Q: A helix of human mitochondrial glutaredoxin-2 presents a tyrosine to this 63-residue minibinder. How does the binder meet it?

Target: SAGWLDRAAGAAGAAAAAASGMESNTSSSLENLATAPVNQIQETISDNCVVIFSKTSCSYCTMAKKLFHDMNVNYKVVELDLLEYGNQFQDALYKMTGERTVPRIFVNGTFIGGATDTHRLHKEGKLLPLVHQCYLKKSKRKEFQ

Starting binder: NAELRALYTRRKAAKIARLWDMLERNGGGENFSPAQRREFERIFRELMADMRMAERLEAEAAQ

In silico complex, binder last:
């Protein structure tokens, strides 16, 4: 899994907990804040066949999630509006994809577009093959374990 | 009731198709006029309500 998401969520929780007198992995959290978000995004899209960078309030994001759900595809969601440094990740996504908008959707490590682009690939019969290719790749890695 | 489940399946599908059509015709939601955005969100809320009803009908059928 993409461990930086757990540490980033923990860092946000640790900041709140620190205000309440709890302390956790602050040194690791500071290192994550200093790390280029592009690298963290690349780790996430490498570890998960389908990644949706999303906001919880976004109806277009909900439509994209439903598309993958109805295809019986597991998908990883990163809710940028729940991350303390979500703006920095949006800036990195802008550099990587050309737009700051959500959703930003990756399949098998490759940016495939926003909601409309993804739906078009699905209608053209191209989306499921891309997802299936990734599952074949992960299955081969499990065989070597 | 199978007829009710089929009705809500068709209602959901129609709204899903309408919402995707609006997005595709406009090249994404960022190009919506204010009126188009309001209409999209209205249909979206209706879709969420239909989805909740469909889930309830499925749960009742499983009992």
């Amino acid at each position: 899994s993409a461990g930086w998401l757990d540490r980033a969520a923990g860092a946000a929780g640790a900041a709140a907990a620190a205000a309440s007198g709890m302390e956790s992995n602050t040194s690791s959290s500071l290192e994550n804040l200093a790390t280029a978000p592009v690298n963290q995004i690349q780790e996430t899209i490498s570890d998960n066949c389908v990644v949706i960078f999303s906001k919880t309030s976004c109806s277009y994001c909900t439509m994209a999630k439903k598309l993958f759900h109805d295809m019986n595809v597991n998908y990883k969601v990163v809710e940028l509006d729940l991350l303390e440094y979500g703006n920095q990740f949006q800036d990195a996504l802008y550099k990587m994809t050309g737009e700051r908008t959500v959703p930003r959707i990756f399949v098998n490590g490759t940016f495939i577009g926003g909601a409309t682009d993804t739906h078009r690939l699905h209608k053209e019969g191209k989306l499921l093959p891309l997802v299936h290719q990734c599952y074949l790749k992960k299955s081969k890695r499990k065989e070597f374990q | 009731n199978a007829e009710l489940r089929a009705l809500y399946t068709r209602r959901k599908a129609a709204k899903i198709a309408r919402l995707w059509d609006m997005l595709e015709r406009n090249g994404g939601g960022e190009n919506f006029s204010p009126a188009q955005r309001r209409e999209f969100e209205r249909i979206f809320r209706e879709l969420m309500a239909d989805m909740r009803m469909a889930e309830r009908l499925e749960a009742e059928a499983a009992q």

A: Binder Leu23, Phe32 and Phe40 gather around that residue, target Tyr60. The binder's two helices also cover target Met63 and reach Lys66 and His119. All structures and binding effects here are computed, not measured.

Q: Does E55R reduce the binder's affinity for the target?

A: Yes, predicted affinity decreases. Binder Glu55, on helix 2, has no stable target contact at the start, and the arginine variant cannot be placed reliably, so contacts don't explain the cost of reversing this charge.

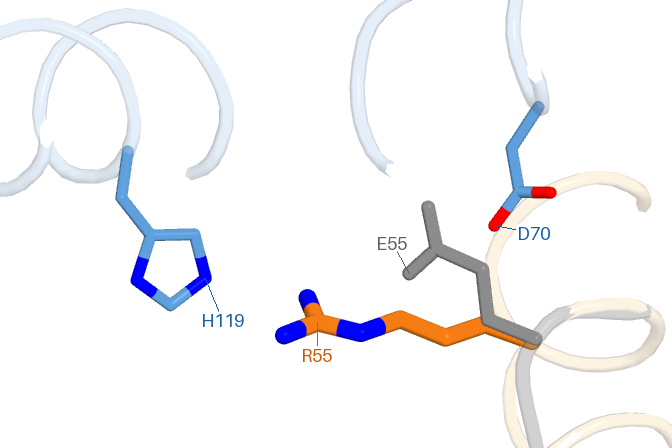
E55R overlaid near target Asp70 and His119, with the old side chain gray, the new one orange and target residues blue. In every panel, a dashed line is a polar contact in that particular model; the text follows the consensus of the predictions, so the two can differ.

Q: Does W20Y+L47I bind more tightly than the start?

A: No, about as tightly in the prediction. Binder Trp20, on helix 1, lies against target Met63, Ala115 and His119, while Leu47 on helix 2 grazes Met63. Keeping an aromatic and an aliphatic side chain may be tolerable, but the new pose is uncertain, and neither swap is kept.

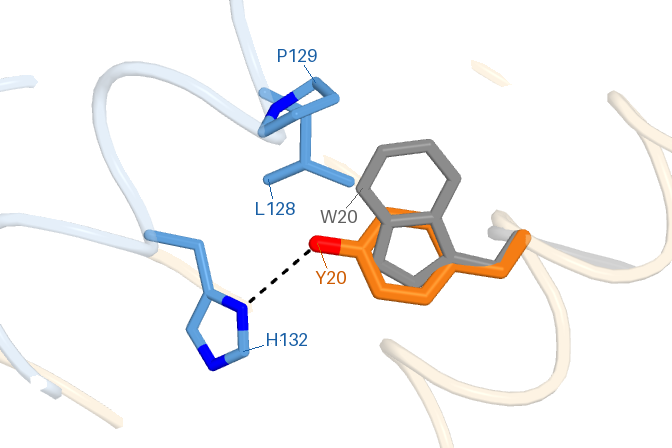
W20Y in overlay, with target Leu128, Pro129 and His132.

Q: Should F44Q be considered a gain-of-binding variant?

A: No, it is predicted to lose binding. Binder Phe44, on helix 2, covers target Ser59, Thr62 and Met63. Polar glutamine probably replaces that broad ring poorly, though there is no dependable pose to show it.

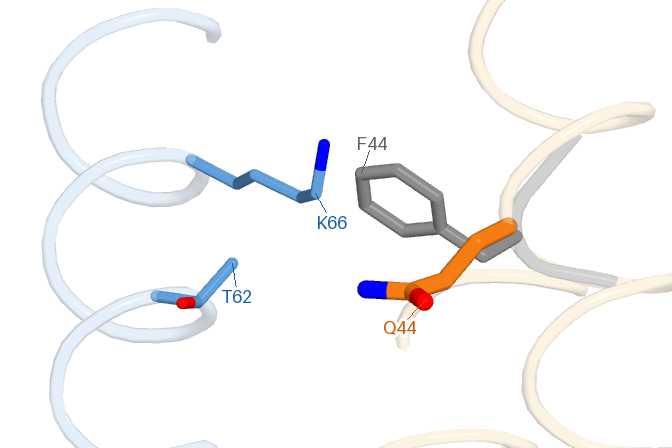
F44Q in overlay, with target Thr62 and Lys66.

Q: Quick sanity check on W20F+G29P: gain, loss, or wash?

A: A predicted loss. Phenylalanine shrinks the binder's ring at 20, and proline constrains the loop where the Gly29 backbone hydrogen-bonds to target Tyr60. Either swap could be responsible, and the new contacts are unresolved.

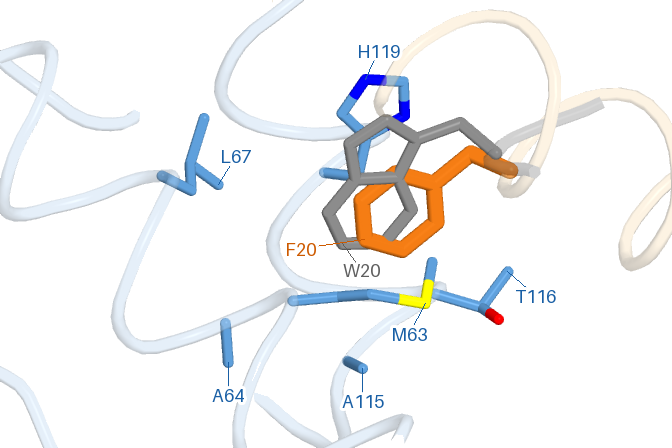
W20F with target Met63, Ala64, Leu67, Ala115, Thr116 and His119.

Q: Does M51L reduce affinity?

A: Yes, computed affinity falls. Binder Met51, on helix 2, rests against target Lys66. Branched leucine may lack methionine's flexible reach, although its placement is uncertain. The start remains the working design.

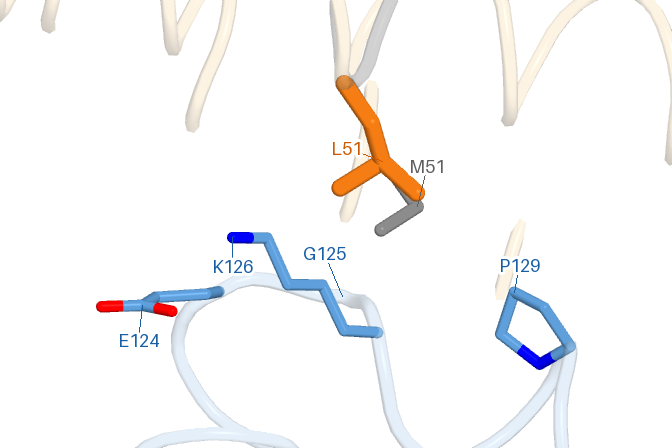
M51L in overlay, with target Glu124, Gly125, Lys126 and Pro129.

Q: Does F32L+L47V bind more tightly than the working design?

A: Yes, far more tightly, as modelled. In the binder's loop, Leu32 only brushes target Tyr60, where Phe32 sits against it, and Val47 gives up a light touch on target Met63. Elsewhere, binder Phe40 gains contact with target Met63, and binder Met51 with target Trp4. Less bulk may let helix 2 settle better, but this design cannot separate the swaps. Both enter the working design.

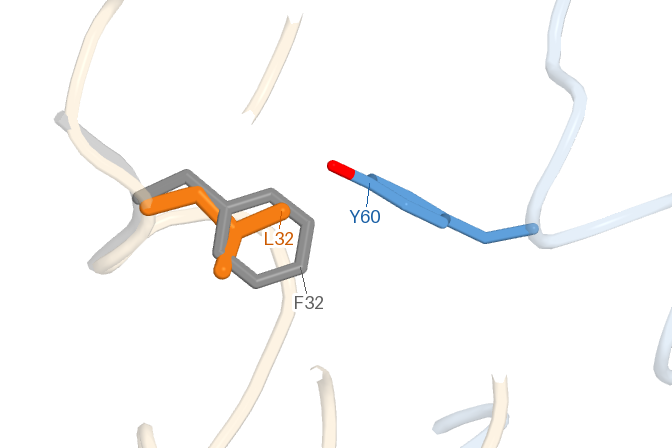
F32L in overlay, with target Tyr60.

Q: Should adding A13E count as a gain of binding?

A: Yes, it gains predicted binding and is carried forward. Binder Ala13, on helix 1, makes no consistent target contact. Glu13 lies near target Asp70, where like charges should repel, so the contacts leave this gain unexplained.

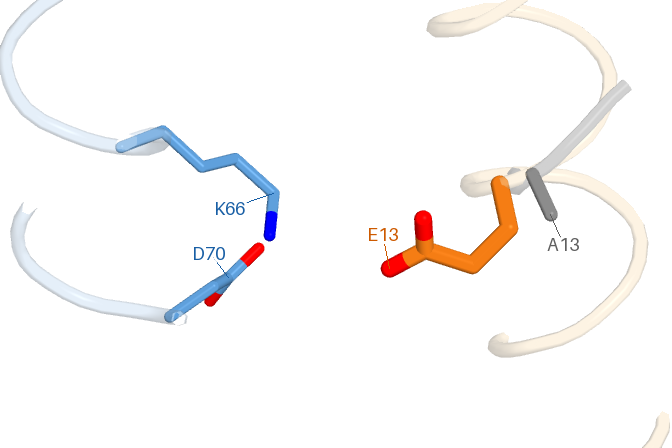
A13E with target Lys66 and Asp70.

Q: And M51S: gain, loss, or wash?

A: Probably a loss, by the prediction. Binder Met51 leans on target Lys66, whereas serine holds no lasting contact. As with leucine, insufficient reach is a plausible reason. Methionine stays.

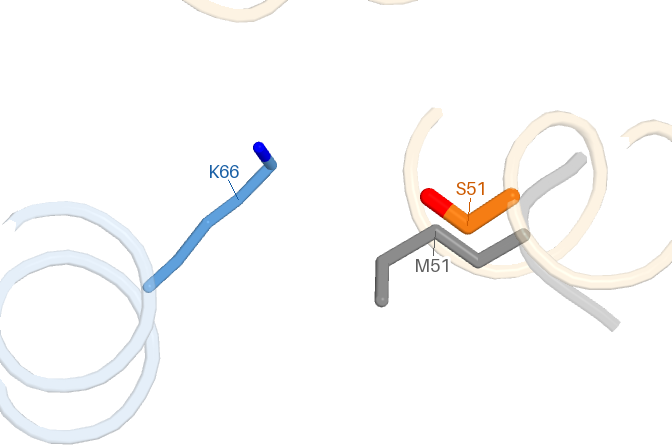
M51S with target Lys66.

Q: Does G29I reduce affinity?

A: Yes, predicted affinity drops sharply. Binder Gly29 brings the loop backbone close enough to hydrogen-bond with target Tyr60. Bulky, beta-branched isoleucine may crowd that spot or strain the loop, but no trustworthy pose confirms either.

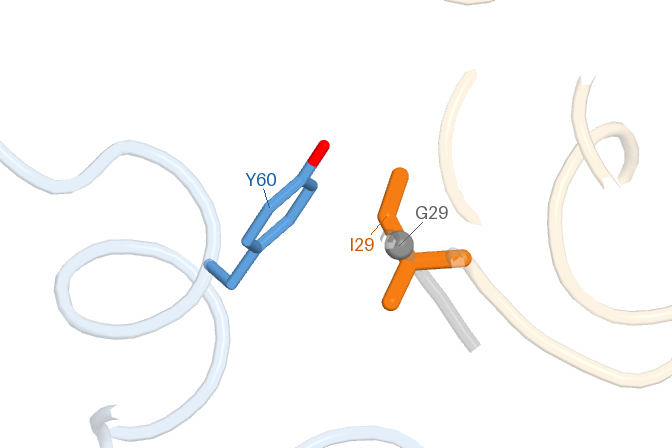
G29I with target Tyr60.

Q: Does G29A bind more tightly than the working design?

A: Yes, it is expected to bind more tightly. Binder Ala29 nestles against target Tyr60 in place of glycine's backbone hydrogen bond. A methyl group seems small enough to fit beside the ring, without isoleucine's bulk or proline's backbone constraint. The working design takes on Ala29.

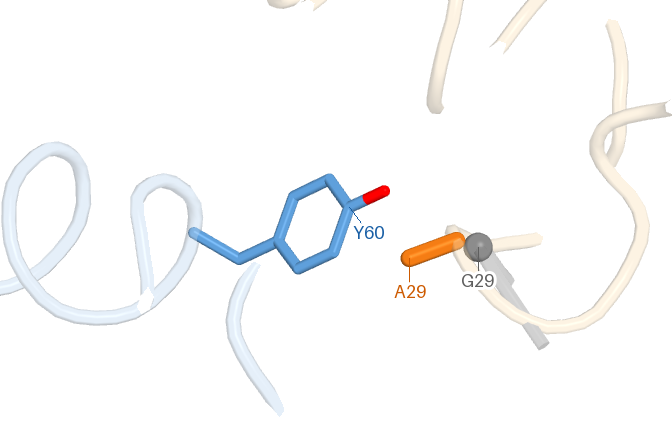
G29A with target Tyr60.

Q: Is E24Y+R52M a gain-of-binding variant?

A: No, it loses a great deal of predicted binding. Binder Glu24, on helix 1, forms a salt bridge with target Lys123. Tyr24 instead lies along target Thr116, His119, Arg120 and Lys123, hydrogen-bonding to His119 and the Arg120 backbone. On helix 2, Met52 drops Arg52's faint contact with target Leu5. The lost charge pair may outweigh the added contacts, though either swap could be at fault. Neither is kept.

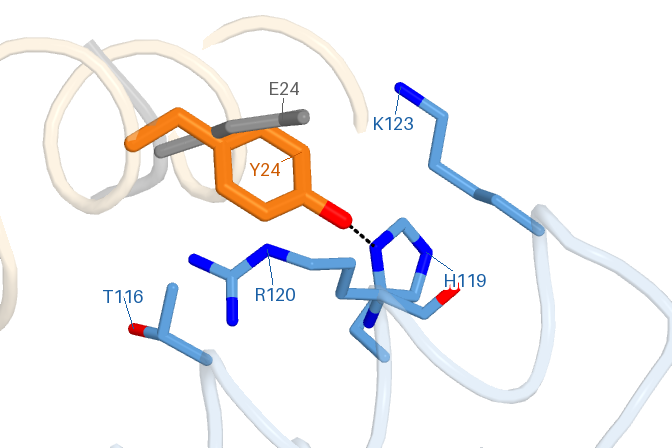
E24Y with target Thr116, His119, Arg120 and Lys123.

Q: Quick check on V47L: gain, loss, or wash?

A: A computed gain, and it joins the working design. Restoring binder Leu47 recovers a glancing contact with target Met63 that the shorter valine lacks, while binder Phe40 loses its own contact there. This suggests that F32L drives the earlier paired gain, though it never appears as a lone swap.

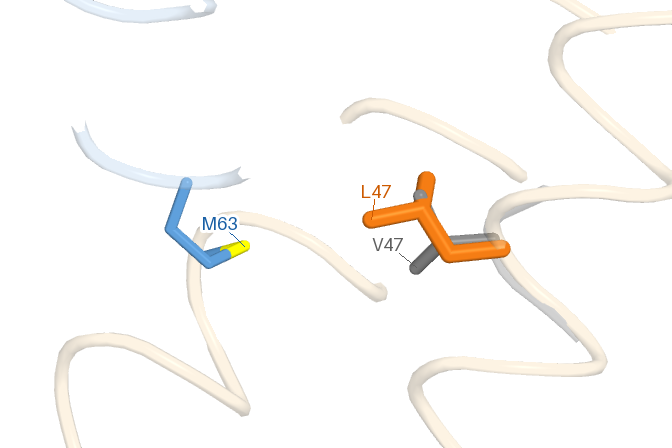
V47L with target Met63.

Q: Does F44Q reduce affinity in this working design?

A: Yes, modelled affinity decreases here too. Binder Gln44 touches and hydrogen-bonds to target Ser59 but lacks phenylalanine's hold on Thr62 and Met63. The pose shifts: binder Glu13 meets target Lys66 and binder Ile16 meets Thr62 and Met63, while binder Leu23 and Ala29 leave Tyr60. The ring appears to help seat the whole binder, and it stays.

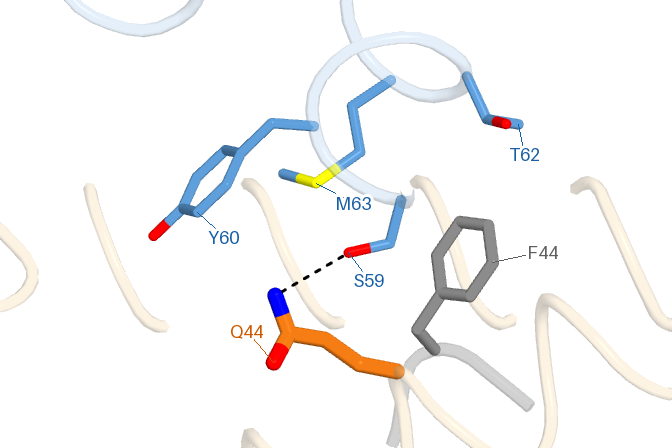
F44Q with target Ser59, Tyr60, Thr62 and Met63.

Q: Does L23Y bind more tightly than the working design?

A: No, far less tightly in the prediction. Binder Leu23, on helix 1, fits against target Tyr60 and Thr116. With tyrosine, the binder adopts a different pose, and Tyr23 meets target Leu136. The original space is probably too tight for the larger, more polar side chain.

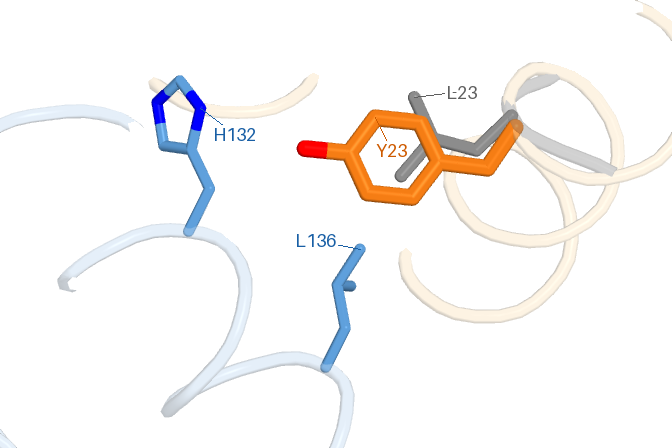
L23Y in overlay, with target His132 and Leu136.

Q: Which design is best overall?

A: The one carrying A13E+G29A+F32L, with leucine back at 47. It is predicted to bind far better than the start, and its interface is modelled with confidence.

Its sequence: NAELRALYTRRKEAKIARLWDMLERNGGAENLSPAQRREFERIFRELMADMRMAERLEAEAAQ

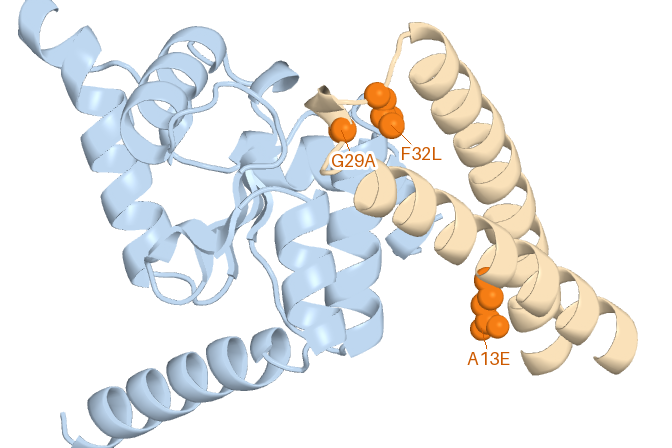
The final complex, with the target pale blue, the binder pale orange and side chains that differ from the start as orange spheres.

Q: What does this target want from a binder?

A: The predictions favor closely fitted nonpolar side chains around target Tyr60: leucine at binder position 23, alanine at 29, phenylalanine at 40, and probably leucine over phenylalanine at 32. Over target Met63 they favor the binder's Trp20 and Phe44 rings, supported by Leu19 and Leu47. At binder position 51 they prefer long, flexible methionine, which reaches target Trp4, Leu5 and Lys66.

Polar contacts border this patch. Binder Glu24 pairs with target His119 and Lys123, binder Arg37 hydrogen-bonds to Tyr60, and binder Glu41 to Ser59. Glutamate at binder position 13 is favored without a clear structural reason.

In the binder, the predictions argue against tyrosine at 23, isoleucine at 29, glutamine at 44, valine at 47, shorter side chains at 51 and arginine at 55. They also disfavor W20F+G29P and E24Y+R52M as pairs, the latter a reminder that extra contacts need not mean tighter predicted binding.